Designing a minibinder against an actinomycete carrier domain-containing protein

The target is a carrier domain-containing protein from Actinomycetes, possibly a single domain of it.

Target sequence: MDTRFTSRSPEISPREVSVVAQAWDDRFEKVLREAVPALPADTPLLPDLQLIAAGLDSVGIVKLMMRLEQEYRTEFAFELLNFQIFSTPATLWDAVSGALARTGTAGTDA

Starting binder sequence: SVSAAELAAIKKDAKALILLVNTPPEYGIKDPEIRRALYERLDEIVEILKRVIGEGGELSEEAERIYNAVMAAINQ

Computed backbone of the complex, before any changes:
């Protein structure tokens, strides 16, 4: 059943994925899939999925930022606005978590 | 003069423009005419922000924060 056969994986290891991948909810996935319409609905949104390779472009990145700000009632800091935070679901969620931490410490309740 | 709602819209526009210009052309906008237009819009925003800052009203601190962020992004 569990046969994680180790043909020795290269360094894109599940360990790195696990470190960043745990915290998001159905809202995050919904918004992210809207920004990558070419992604099949039955493809799992893995933490290390390369979003640009999956079809995310610069217009999608802008829409994604705006939708996440609206959905989570937060603002990305200007210093965090670069294409690299949109590389994978994990990097993006880390950026969302960072924005929530800045917003949450200023006002914990909506 | 600029209202609080207009400044908030300017902030949103600035954030979108910064993302577009900071996305490398290979992953985003490749057309140099379009890229020039993005920078021209950022320059327009900078001029509006300078005016709000110079007026010294209650919006000037927010405008200065946006201005500093835009200037940092343009210089990347």
């Amino acid at each position: 059943m569990d046969t994680r056969f180790t043909s020795r994986s290269p360094e894109i290891s599940p360990r790195e994925v696990s470190v960043v991948a745990q915290a998001w909810d159905d809202r995050f996935e919904k918004v992210l899939r809207e920004a990558v319409p070419a992604l099949p609905a039955d493809t799992p949104l893995l933490p290390d999925l390369q979003l640009i390779a999956a079809g995310l472009d610069s217009v999608g990145i802008v829409k994604l930022m705006m939708r996440l700000e609206q959905e989570y009632r937060t603002e990305f800091a200007f210093e965090l606005l670069n294409f690299q935070i949109f590389s994978t679901p994990a990097t993006l969620w880390d950026a969302v978590s960072g924005a929530l931490a800045r917003t949450g410490t200023a006002g914990t309740d909506a | 003069s600029v209202s609080a709602a207009e400044l908030a819209a300017i902030k949103k526009d600035a954030k979108a423009l910064i993302l577009l210009v900071n996305t490398p052309p290979e992953y985003g906008i490749k057309d140099p005419e379009i890229r020039r237009a993005l920078y021209e819009r950022l320059d327009e925003i900078v001029e509006i922000l300078k005016r709000v800052i110079g007026e010294g009203g209650e919006l000037s601190e927010e405008a200065e924060r946006i201005y500093n962020a835009v200037m940092a992004a343009i210089n990347q």

All structures here are modeled, and every effect on binding is a prediction rather than a measurement.

The first step swaps binder Tyr27 to Lys, in a loop where the tyrosine rests against the target's Ile52 and Phe83. Per the model, binding moves downward relative to the starting design. Lysine reaches the same residues, but a flexible, charged chain probably covers this nonpolar patch less well than a ring.

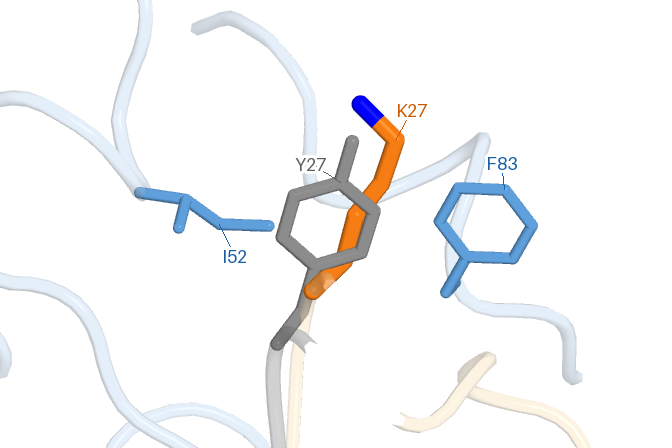
Binder Tyr27 to Lys beside target Ile52 and Phe83, with the old side chain gray, the new one orange and target residues blue. These views use one predicted model apiece and draw its polar contacts as dashes; only those that persist from model to model count as bonds in the text.

The next step swaps Lys15 to Met and Ala16 to Tyr in the binder's first helix. Lys15 lies along target Met65, Phe78 and Leu81, forms a salt bridge with Glu69 and hydrogen-bonds to the Phe76 backbone, while Ala16 touches Val62. This binder is predicted to underperform the working design, the best so far. Tyrosine adds target Met65 and Met66, and methionine keeps the lysine's nonpolar contacts but neither polar bond. That loss may matter, although binder Lys12 now pairs with target Glu69.

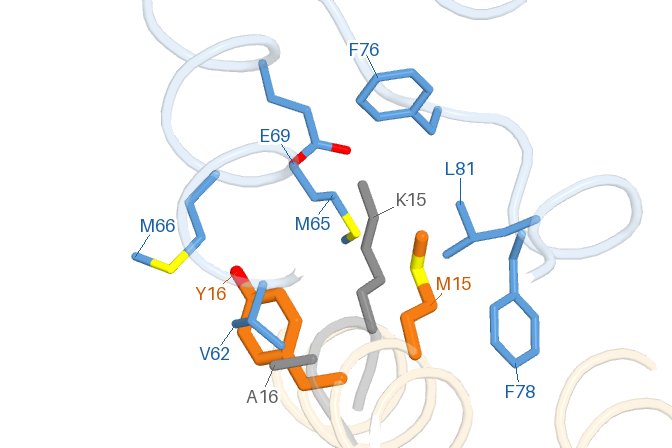
Binder Lys15 to Met and Ala16 to Tyr, with target Val62, Met65, Glu69, Phe76 and Phe78.

Binder Ile18 to Val comes with Ile29 to Lys. Ile18, in the first helix, leans on target Phe78, and Ile29, in the loop, grazes Ser58. The variant should bind less tightly than the working design. Valine hardly reaches Phe78 and lysine finds no lasting partner. Binder Val70 now meets Phe78, but perhaps does not make up for the shorter side chain.

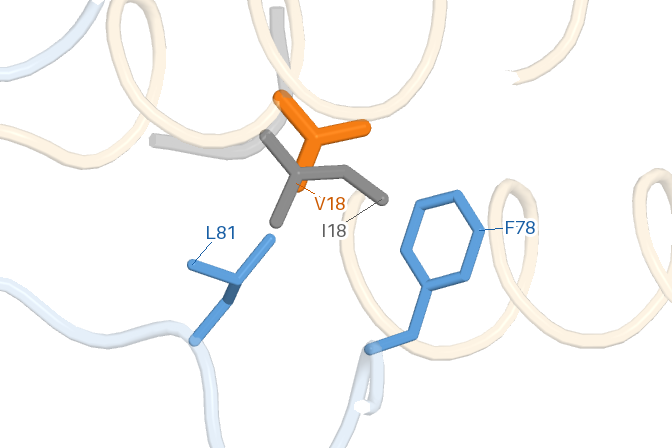
Binder Ile18 to Val near target Phe78 and Leu81.

Binder Leu19, also in the first helix, sits among target Ile61, Val62, Met65, Leu81, Asn82 and Phe86. With Leu19 to Phe, modeled binding declines. The ring gains Ser58 and Phe83 but gives up Met65 and Leu81, while binder Lys15 loses target Met65 and binder Thr23 loses target Ser58. The ring seems to fit this hollow poorly and unsettle its neighbors.

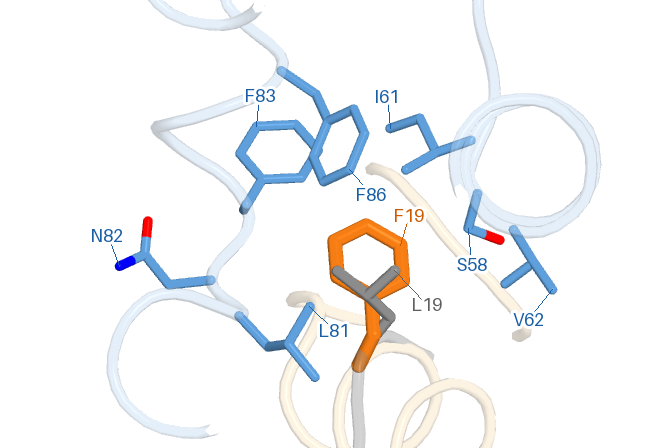
Binder Leu19 to Phe among target Ser58, Ile61, Val62, Leu81, Asn82, Phe83 and Phe86.

Next come binder Ala14 to Val and Gly28 to Asn. The helical alanine brushes target Phe78, and the loop glycine brushes Ser58. In the model, this binder falls short of the working design. Valine meets Phe78 more fully, while asparagine holds no contact. The loop may need glycine's flexibility, or the helix may resist a branched valine.

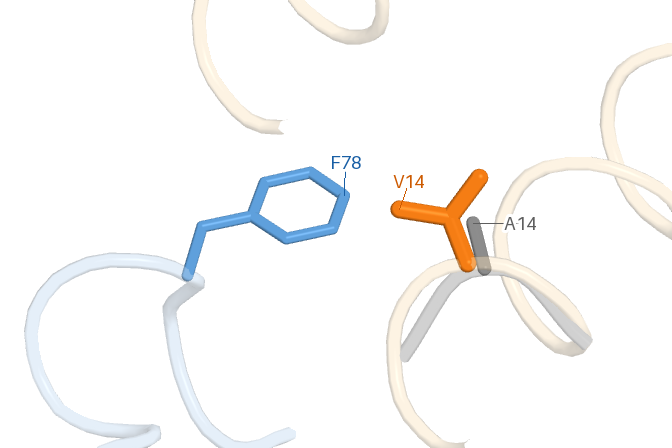
Binder Ala14 to Val beside target Phe78.

The following step swaps binder Val46 to Ala and Ala69 to Gly. Val46, in the second helix, has no lasting target contact, while Ala69, in the third, touches target Phe78. The variant is expected to bind more tightly, and it becomes the working design. Ala46 stays clear of the target and Gly69 only skims Phe78, so the contacts do not explain the gain.

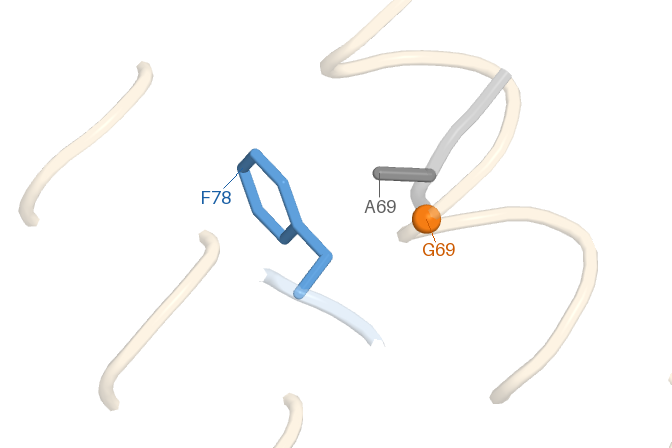
Binder Ala69 to Gly beside target Phe78.

Binder Ala16 to Leu is then paired with Leu19 to Ser. Ala16 now lightly touches target Val62, Met65 and Met66, and Leu19 fills its hollow. Per the model, binding drops sharply, and the binder can no longer be placed reliably. A small polar serine would leave the nonpolar hollow unfilled, though the leucine at 16 may share the blame.

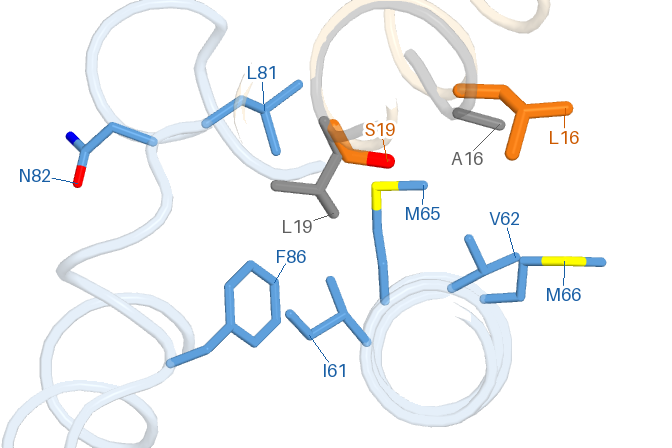
Binder Leu19 to Ser and Ala16 to Leu, with target Ile61, Val62, Met65, Met66, Leu81 and Phe86.

Binder Asn22, at the end of the first helix, hydrogen-bonds to the backbone of target Leu81. The binder bearing Asn22 to Tyr is predicted to trail the working design. Tyrosine lies against Leu81 without that bond, and binder Leu19 loses target Asn82. The bulky ring may be a poor exchange for the bond.

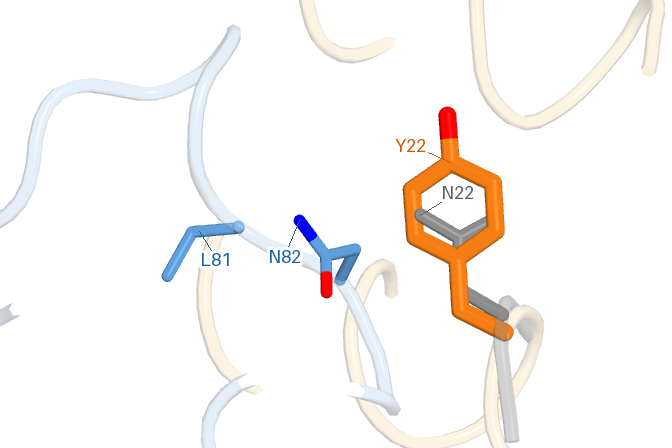
Binder Asn22 to Tyr near target Leu81 and Asn82.

Binder Leu19, in the hollow that runs from target Ile61 to Phe86, is next swapped to Ile. This variant should bind more tightly, and Ile19 enters the working design. It keeps target Ile61, Val62, Met65 and Leu81 but releases Asn82 and Phe86, while binder Ala16 settles against target Val62. Its shape may seat the helix better here, despite the shorter reach.

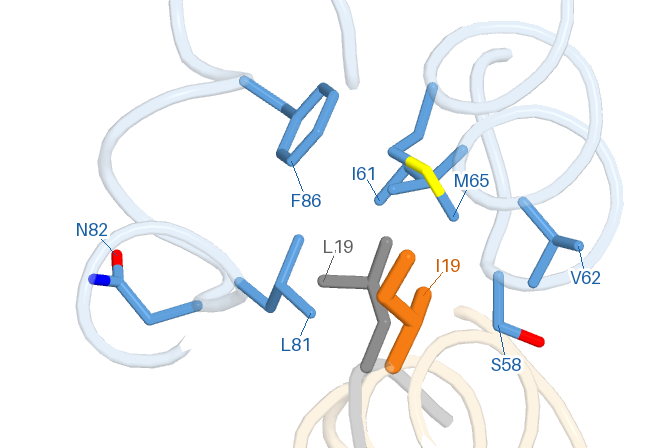
Binder Leu19 to Ile among target Ile61, Val62, Met65, Leu81, Asn82 and Phe86.

Binder Lys15 to His is tried with Leu20 to Trp. Lys15 bridges to target Glu69 and lies along Met65, Phe78 and Leu81, while Leu20, in the same helix, covers Ser58 and Val62. Computed binding falls steeply, and the model finds no dependable arrangement of the complex. Histidine lacks lysine's reach and steady charge, and tryptophan may be too large; either could be responsible.

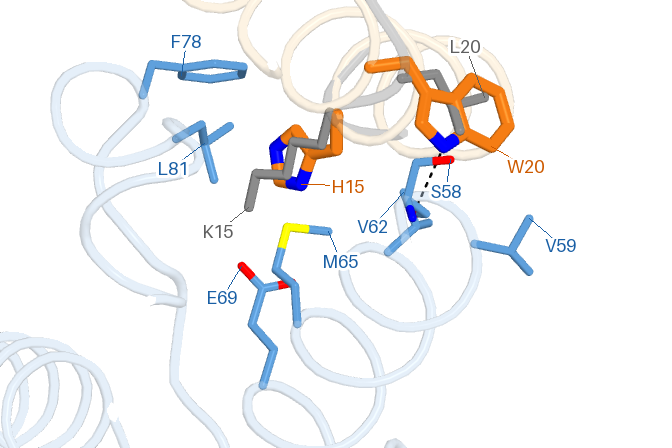
Binder Lys15 to His and Leu20 to Trp, with target Ser58, Val62, Met65, Glu69 and Phe78.

The next pair is binder Asn22 to Thr and Pro24 to Lys. Asn22 bonds to the target's Leu81 backbone, and Pro24, in the loop, rests on Phe83. This binder is predicted to perform far below the working design. Neither new residue keeps hold of the target, and the loop probably also misses proline's rigidity.

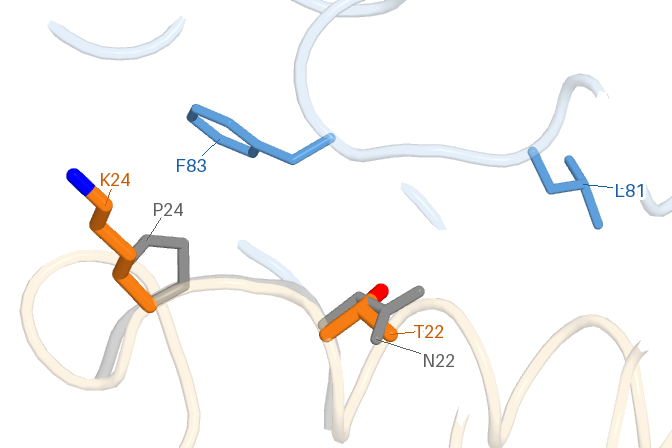
Binder Asn22 to Thr and Pro24 to Lys, with target Leu81 and Phe83.

Binder Ala16, which touches target Val62, is now swapped to Leu alone. The variant should bind much less tightly. Leucine still meets Val62, but binder Ile19 loses target Leu81 and binder Leu20 loses target Ser58, suggesting that it nudges the helix out of place. Size alone is not the explanation, since the earlier pair containing Tyr16 suffers less.

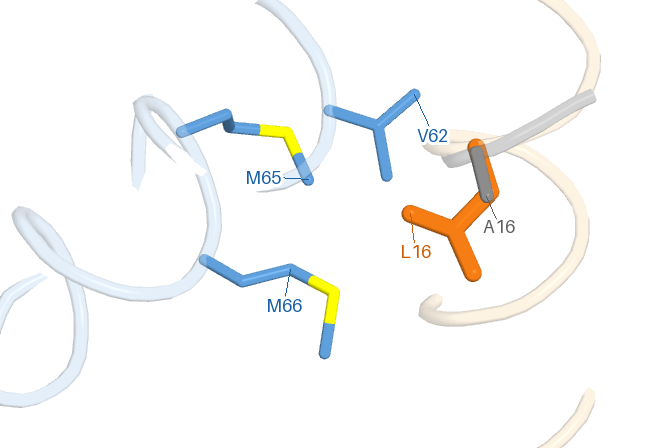
Binder Ala16 to Leu facing target Val62, Met65 and Met66.

Binder Ile19 to Leu is combined with Arg65 to Phe. Ile19 occupies the hollow, and Arg65, in the third helix, grazes target Phe78. Per the model, binding moves downward. Phe65 meets Phe78 and Leu19 regains Asn82 and Phe86, but binder Ala16 leaves target Val62, and binder Thr23 and Tyr27 lose target Ser58, the tyrosine giving up a backbone hydrogen bond. These losses may outweigh the gains.

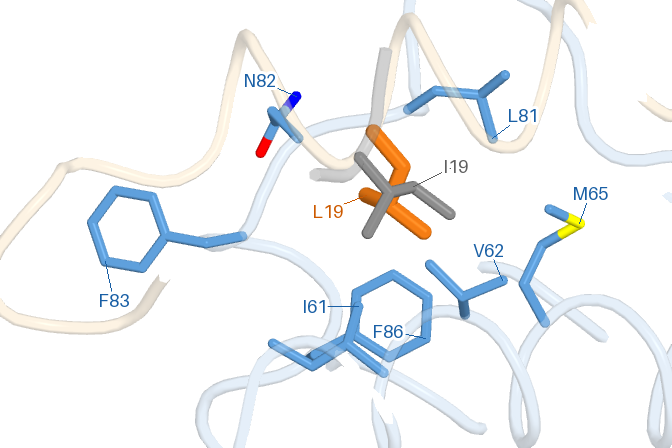
Binder Ile19 to Leu among target Ile61, Val62, Met65, Leu81, Asn82 and Phe86.

Binder Pro24, resting on target Phe83, is next swapped to Leu. In the prediction, this binder greatly underperforms the working design. Leucine turns to target Ser58 and the loop rearranges: binder Thr23 hydrogen-bonds to Ser58, binder Glu26 moves onto target Phe83, and binder Tyr27 loses its backbone bond to Ser58. Proline likely holds the loop in shape, which also fits the result with Lys24.

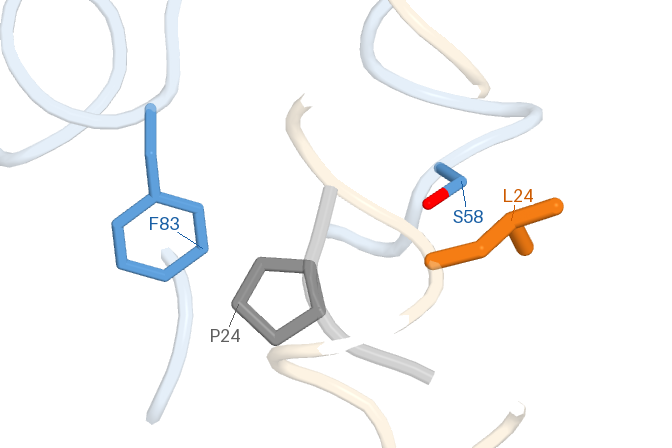
Binder Pro24 to Leu with target Ser58 and Phe83.

The next step swaps Lys11 to Glu and Ile18 to Gly in the binder's first helix. Both touch target Phe78, and Lys11 forms a salt bridge with Glu75. The variant is expected to bind far less tightly. Glu11 puts a negative charge beside Glu75, and Gly18 loses contact altogether. Both plausibly hurt, despite new contacts from binder Lys12 to target Glu69 and binder Ala14 to target Phe78.

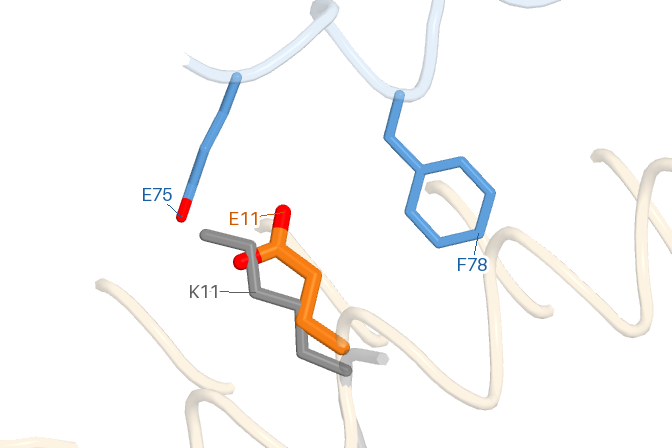
Binder Lys11 to Glu near target Glu75 and Phe78.

Binder Asn22 to Ile comes with Arg65 to Ile. Asn22 bonds to the target's Leu81 backbone, and Arg65 just reaches Phe78. Modeled binding moves upward, and both swaps join the working design. Ile22 lies against target Asn82, and binder Ile65 and Ala14 close in on target Phe78, while binder Ile19 loses target Leu81. Added nonpolar contact may more than repay the lost hydrogen bond, though neither swap can be credited alone.

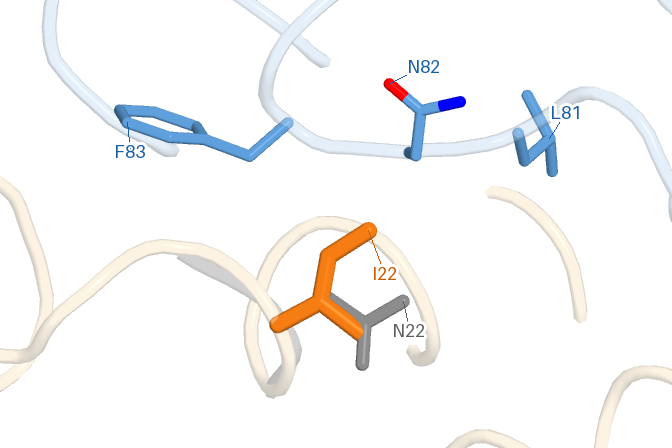
Binder Asn22 to Ile near target Leu81, Asn82 and Phe83.

Binder Ile19 to Leu is now paired with Leu49 to Ala. Ile19 touches target Ile61, Val62 and Met65, while Leu49, in the second helix, has no lasting target contact. This binder is predicted to perform about like the working design, which is kept. Leu19 adds target Leu81 and Phe86, Ala49 stays off the target, and binder Lys12 loses target Met66. Isoleucine's edge at 19 may therefore depend on the surrounding sequence.

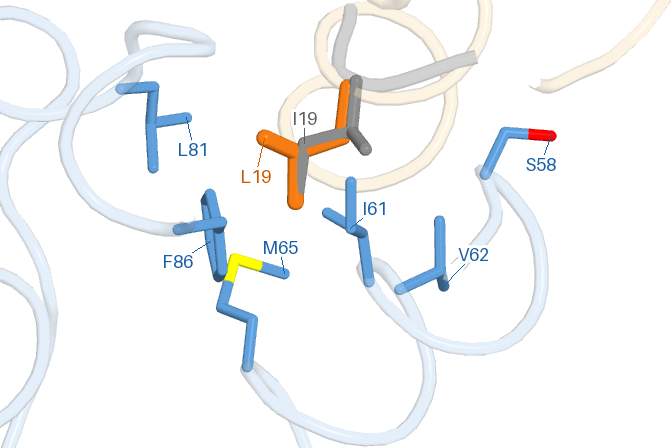
Binder Ile19 to Leu among target Ile61, Val62, Met65, Leu81 and Phe86.

Another step swaps binder Lys15 to Tyr and Ile65 to Ala. Both touch target Phe78, and Lys15 also meets Met65 and bonds to Glu69 and the Phe76 backbone. The variant should bind much less tightly. Tyrosine spreads onto target Met66 and Leu81 and hydrogen-bonds to Glu69, but the salt bridge and backbone bond are gone. Ala65 only skims target Phe78 and Glu79, and binder Ala14 loses Phe78 too. Both the missing charge and the exposed ring probably contribute.

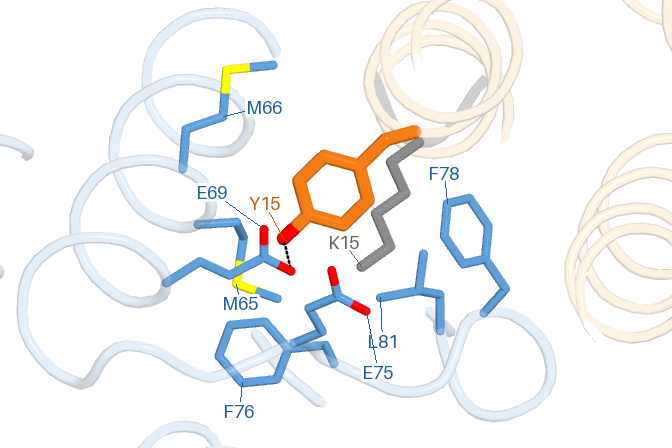
Binder Lys15 to Tyr with target Met65, Met66, Glu69, Phe76, Phe78 and Leu81.

The best design overall carries Leu19 to Ile, Asn22 to Ile, Val46 to Ala, Arg65 to Ile and Ala69 to Gly. It is predicted to bind far better than the starting design, with a confidently modeled interface.

Final binder sequence: SVSAAELAAIKKDAKALIILVITPPEYGIKDPEIRRALYERLDEIAEILKRVIGEGGELSEEAEIIYNGVMAAINQ

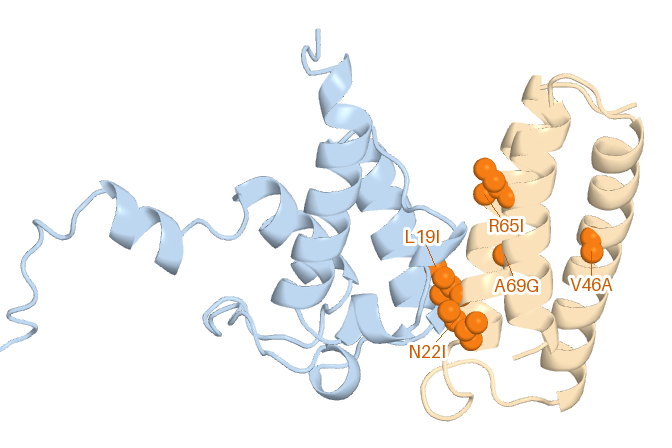
The final complex, with the target pale blue, the binder pale orange and side chains that differ from the start as orange spheres.

For this target, the predictions favor nonpolar cover for its Phe78, supplied chiefly by binder Ile18, Ile65 and Ile66. They favor a medium aliphatic residue at binder position 19, isoleucine or in some settings leucine, against target Ile61, Val62 and Met65, flanked by Ala16 and Leu20 on target Val62. Binder Lys11 and Lys15 answer target Glu75 and Glu69, and every variant lacking either is predicted to be weaker, though each also carries another swap. In the binder's loop, Pro24 and Tyr27 cover target Phe83 and Tyr27 bonds to the Ser58 backbone, while nearby binder Ile22 meets target Asn82.

The predictions argue against leucine at binder position 16, aromatic rings at 19 or 22, lysine at 27 and replacing Pro24. Paired swaps also caution against shrinking Ile18 or placing an acid near target Glu75. Throughout, they favor a close fit that leaves neighboring contacts intact over simply touching more of the target.